Student: Which surface does this antibody Fv cover on its target, a lysozyme from Burkholderiaceae? Here are the sequences.

Target: MHLSWWRQLDEVRQRVIANMCFNMGIDKLLGFAHMLAALKLHNFAVAAAEMKNSKWFGQVGDRAVRLCSAMSTGVMPVAAGVA

Starting design: VH: QVQLVQSGAEVKKPGSSVKVSCKASGGSISKLLIGWVRQAPGQGLEWVGSVLSALGILNYARKFQGRVTITADKSSNIAYMELTSLRFEDTAVYYCARLSASYYDDPGGNVYAYIDVWGQGTTVTVSS VL: QSALTQPPSASGSPGQSVTISCTGTYNDVRYLDFVSWYQQHAGKVPKLMIFEVSKRPSGVPDRFSGSKSGNTASLTVSGLQAEDEADYYCSSSKSVFGPIVFGGGTKLTVL

Tutor: It covers a largely helical face, with hydrophobic W6, A18, F22, I26, L29 and L30 alongside charged R15, D27, R63 and R66. Binder residues carry VH or VL, bare numbers belong to the target, and numbering is sequential along each chain. All structures and outcomes here are computed, and no experiment confirms them.

Student: The first trial combines VH Y103E, G108Y and G109N in CDR-H3. VH Y103 rests against N23 and R63, while the glycines make backbone hydrogen bonds to R15 and N19, respectively. What happens?

Tutor: The design ranks better and becomes the incumbent, our running best, with all three mutations. The backbone bonds survive. VH Y108 adds contact with V78 and A79, VH N109 hydrogen-bonds to R66 and meets L67, and VH E103 only grazes R63. Filling space beside the glycines may help, but no single mutation can be credited.

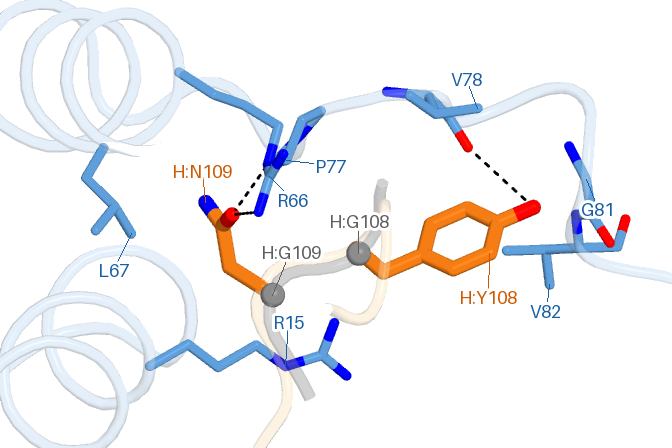
VH G108Y and G109N near R15, R66, L67 and V78, with old side chains gray, new ones orange and target residues blue. Only one of the repeated predictions is pictured each time, with dashes for its possible hydrogen bonds; only those that persist from model to model count as bonds in the text.

Student: What about VH K31Y, I57H and A101E? VH K31 touches I26 and forms a salt bridge with D27, VH I57 touches W6, and VH A101 touches F22.

Tutor: That ranks far worse, and the complex cannot be placed reliably. Losing the salt bridge or putting polar groups against aromatic rings could each be costly.

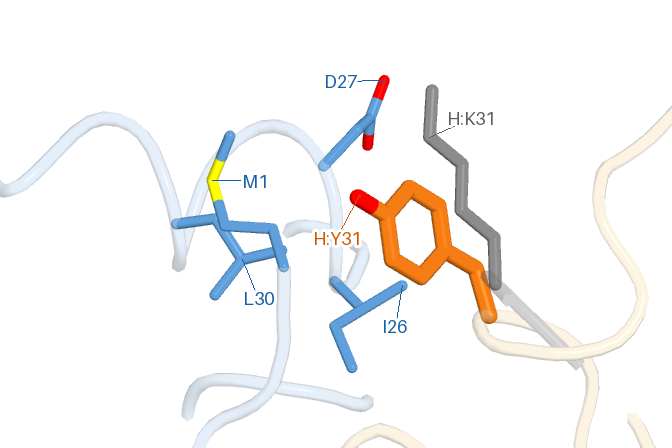
VH K31Y with I26, D27 and L30.

Student: VL F97 lies against W6, A18 and F22. How does VL F97Q fare?

Tutor: It is predicted to bind far worse. Glutamine retains only W6, and VH V111 loses A18 too. A flexible amide is probably a poor substitute for a ring in this hydrophobic patch.

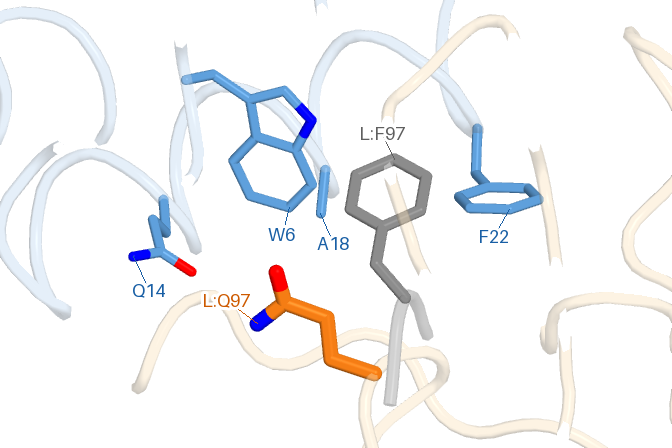
VL F97Q with W6, A18 and F22.

Student: VH D105 forms salt bridges with R63 and R66. What does VH D105W do?

Tutor: The design ranks far worse. Tryptophan lies against both arginines and L67, but the binder shifts, and VH D106 and VH N109 lose their hydrogen bonds to R66. Bulk apparently cannot replace the charge pairing.

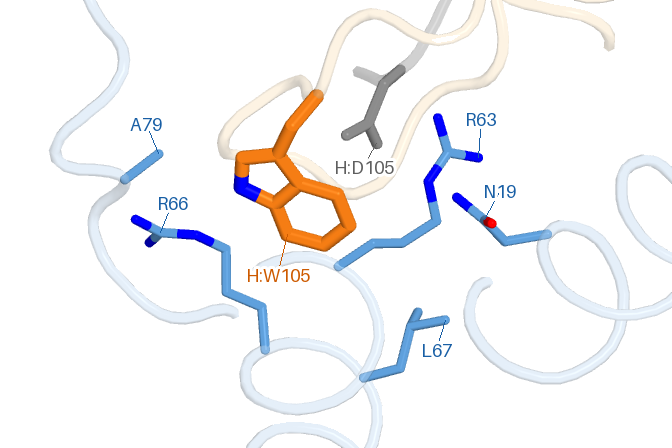
VH D105W with R63, R66 and L67.

Student: Take VH L33I, L55Y and N110T. VH L33 brushes F22, and VH N110 touches R15. VH L55 sits among I26, L29 and L30, with a backbone hydrogen bond to W5.

Tutor: This ranks far worse, with no trustworthy arrangement of the complex. Tyrosine might crowd the leucine's niche, though the other mutations could contribute.

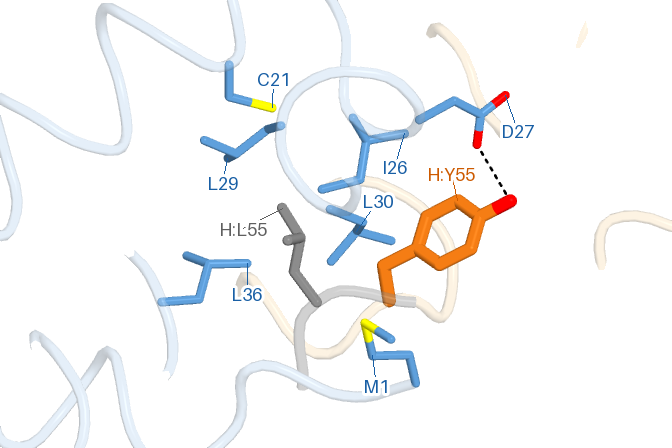
VH L55Y with I26, L29 and L30.

Student: And VH Y108P? The tyrosine touches V78 and A79, and its backbone bonds to R15.

Tutor: Predicted binding is worse. Proline keeps the R15 bond but contacts L67, M76 and P77 instead, while VH D105 and VH D106 lose their links to R66. Its rigid ring may reshape the loop unfavorably.

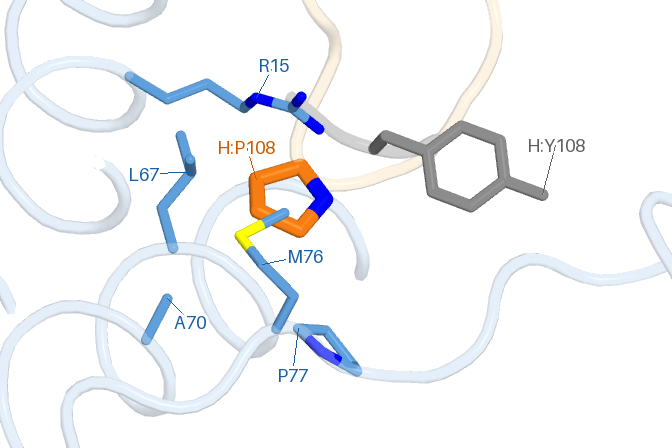
VH Y108P with R15, L67, M76 and P77, the old binder overlaid on the new pose.

Student: Consider VH N59M, VH D105Q and VL V29I. VH N59 touches W6 and hydrogen-bonds to R7, VH D105 pairs with R63 and R66, and VL V29 has no consistent contact.

Tutor: Together they rank worse. VH M59 keeps W6 but loses the R7 bond, VH Q105 only skims R63, and VL I29 stays uninvolved. Losing the acid is a plausible cause, as with tryptophan, but it is not isolated here.

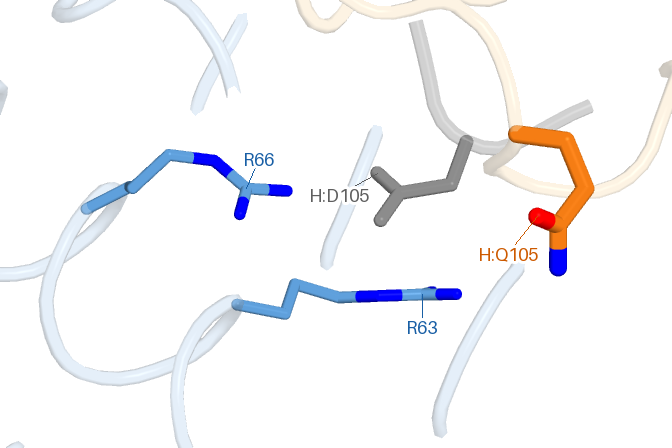
VH D105Q with R63 and R66.

Student: VH N110 leans on R15. How about VH N110Y?

Tutor: It ranks about the same, so the incumbent stays. Tyrosine adds a hydrogen bond to R15, while VH V111 loses F22. The gain and loss may cancel.

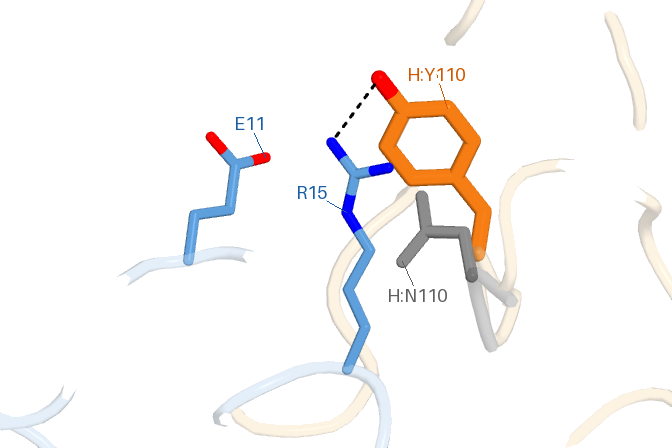
VH N110Y with E11 and R15.

Student: What of VH L58K, P107E and N110H? VH L58 makes a backbone hydrogen bond to S4, VH P107 brushes R66, P77 and V78, and VH N110 touches R15.

Tutor: The combination is predicted to bind worse. VH K58 keeps the S4 bond, VH E107 meets P77, and VH H110 still touches R15. These contacts do not explain the drop.

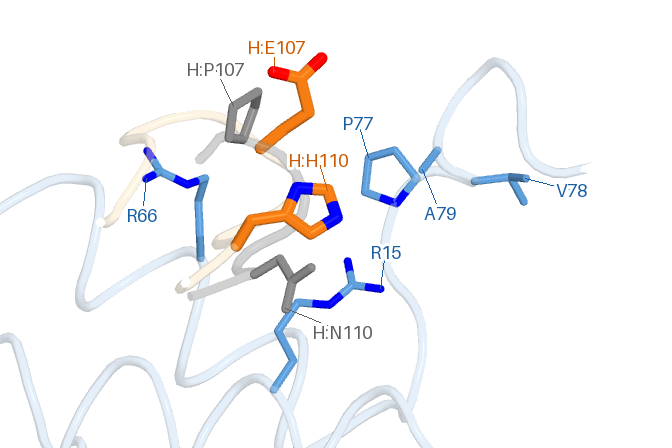
VH P107E and N110H with R15, R66 and P77.

Student: Now VH A54M, VH N59E and VL R30E. VH A54 grazes I26 and L30, VH N59 contacts W6 and R7, and VL R30 sits near the similarly charged R15.

Tutor: The ranking is essentially unchanged, and none is kept. VH M54 settles against I26 and L30, VH E59 hydrogen-bonds to W6 but loses R7, and VL E30 finds no steady partner. Better packing and relieved repulsion may be offset, or may matter little.

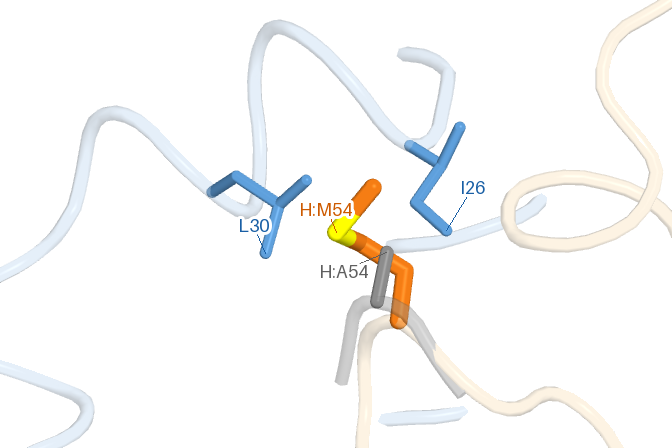
VH A54M with I26 and L30.

Student: VL S95 has only glancing contact with W6. What does VL S95G change?

Tutor: It ranks level with the incumbent, which stays. Glycine makes no lasting contact, suggesting that the serine contributes little.

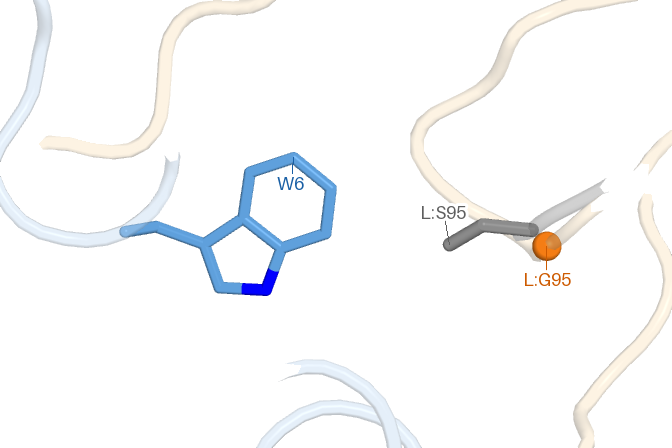
VL S95G with W6.

Student: VH E103 just reaches R63. What about shortening it with VH E103D?

Tutor: Predicted binding is about the same, so glutamate remains. Aspartate forms a salt bridge with R63, hydrogen-bonds to N23 and touches F22, while VL F97 loses F22. A new salt bridge need not bring a net gain.

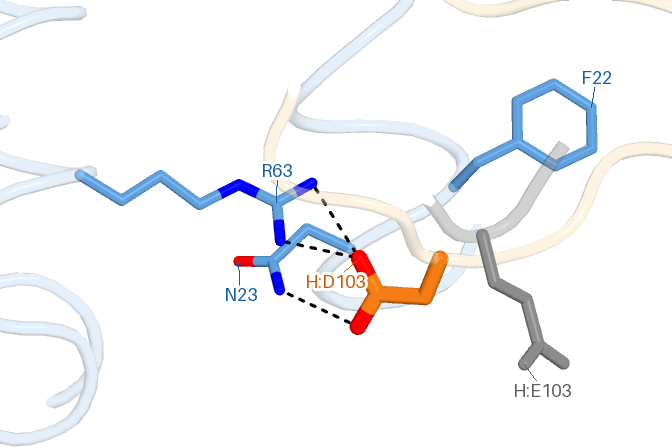
VH E103D with F22, N23 and R63.

Student: VH V111 nestles against A18, N19 and F22. How does VH V111I do?

Tutor: It ranks worse. Isoleucine keeps only N19, VL F97 loses F22, and VH N110 loses R15. The space seems too tight for an extra methylene.

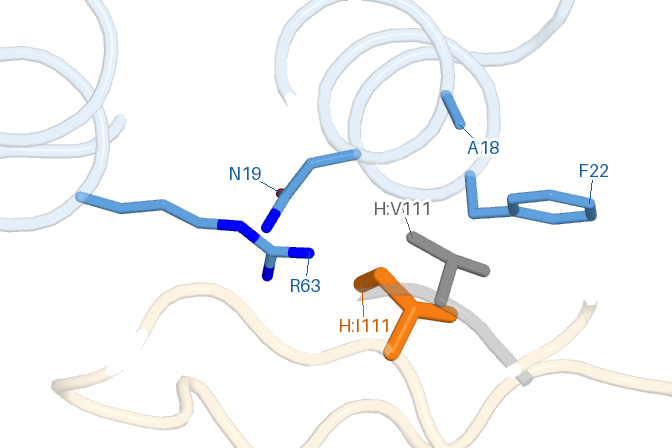
VH V111I with A18, N19 and F22.

Student: VH L58 bonds to S4 through its backbone. What happens with VH L58F?

Tutor: It is predicted to bind better and joins the incumbent. The bond persists, and the ring lies along H2, L3 and S4. Framework residue VH Q65 also gains contact with M1 and a hydrogen bond to the H2 backbone. The broader side chain probably helps engage the target's N-terminus.

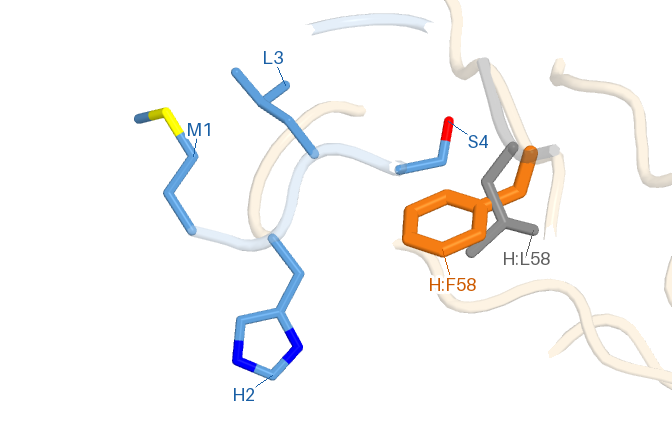
VH L58F with M1, H2, L3 and S4.

Student: Next come VH L55V, F58L and D106L. VH L55 contacts W5, I26, L29 and L30, VH F58 covers H2 through S4, and VH D106 has a backbone hydrogen bond to R66.

Tutor: That ranks far worse. VH V55 holds only L29, VH L58 holds only S4, and VH L106 loses the R66 bond. Reversing the phenylalanine gain presumably costs something, and valine may underfill its niche, but the shares are unknown.

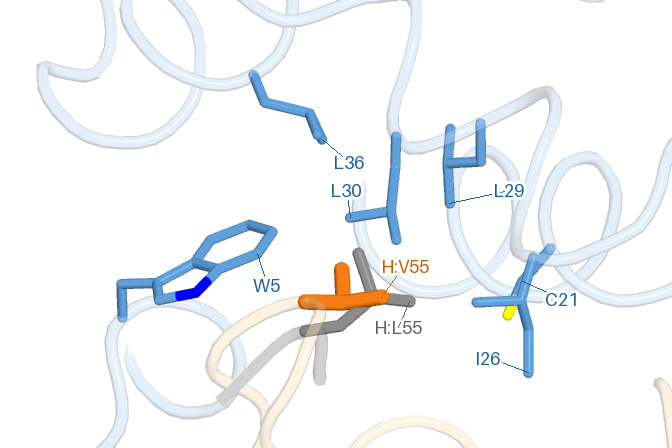
VH L55V with W5, I26, L29 and L30.

Student: VH N109 hydrogen-bonds to R66, touches L67 and makes a backbone bond to N19. What about VH N109I?

Tutor: The ranking holds about steady, and asparagine stays. Isoleucine keeps N19 and L67 and adds R15, V16 and P77, but both it and VH D106 lack the R66 bond. Nonpolar contact seems to compensate.

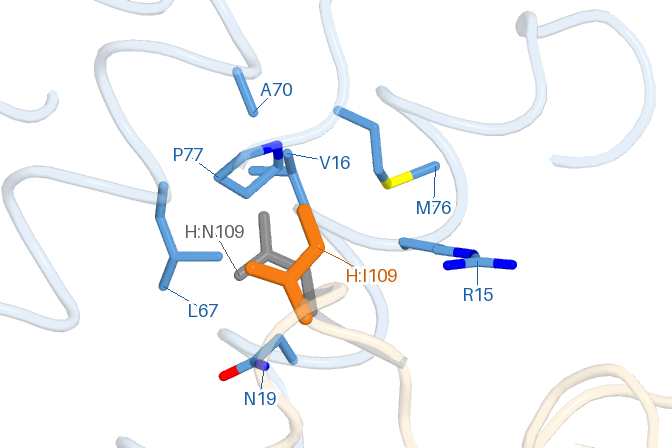
VH N109I with R15, V16, N19, L67 and P77.

Student: And VH D106N, where the aspartate's backbone bonds to R66?

Tutor: It ranks about the same and is not kept. The bond survives, which suggests that this position works through its backbone and does not need the charge.

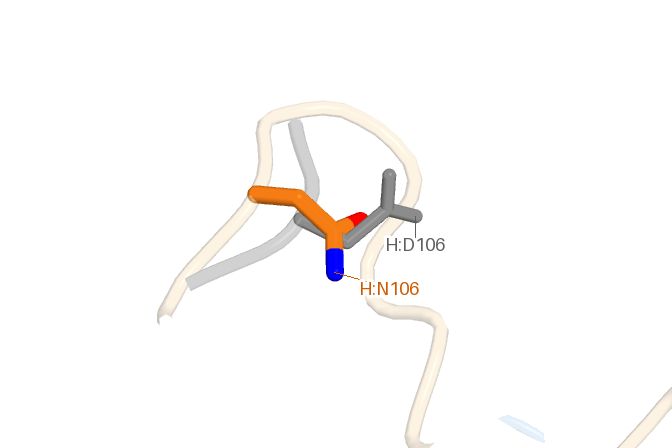
VH D106N, with no target residue close enough to be drawn.

Student: Which design is best overall?

Tutor: The incumbent, carrying VH L58F, Y103E, G108Y and G109N. It ranks better than the start, and its interface is confidently predicted.

Final design: VH: QVQLVQSGAEVKKPGSSVKVSCKASGGSISKLLIGWVRQAPGQGLEWVGSVLSALGIFNYARKFQGRVTITADKSSNIAYMELTSLRFEDTAVYYCARLSASEYDDPYNNVYAYIDVWGQGTTVTVSS VL: QSALTQPPSASGSPGQSVTISCTGTYNDVRYLDFVSWYQQHAGKVPKLMIFEVSKRPSGVPDRFSGSKSGNTASLTVSGLQAEDEADYYCSSSKSVFGPIVFGGGTKLTVL

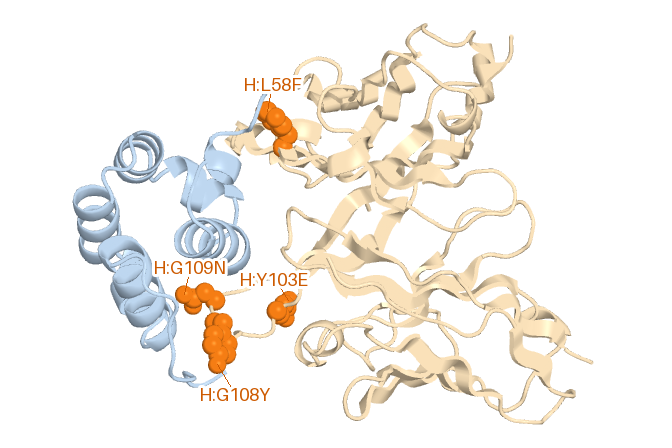
The whole final complex, with the target pale blue, the binder pale orange and side chains that differ from the start as orange spheres.

Student: So what does this target want from a binder?

Tutor: The predictions favor closely fitted hydrophobic groups around W6, A18 and F22: an aromatic ring at VL 97 and valine at VH 111. They favor an acid at VH 105 facing R63 and R66, and phenylalanine at VH 58 along the N-terminus. In CDR-H3, they favor keeping the backbone bonds to R15 and N19, with tyrosine over proline at VH 108 and either asparagine or isoleucine at VH 109.

Leucine at VH 55, against I26, L29 and L30, and lysine at VH 31, opposite D27, also look worth keeping, although both change only alongside other mutations. VH 103, 106 and 110 and VL 95 allow some variation. The predictions argue against making VL 97 polar, enlarging VH 111, stiffening VH 108 or trading the VH 105 charge for bulk.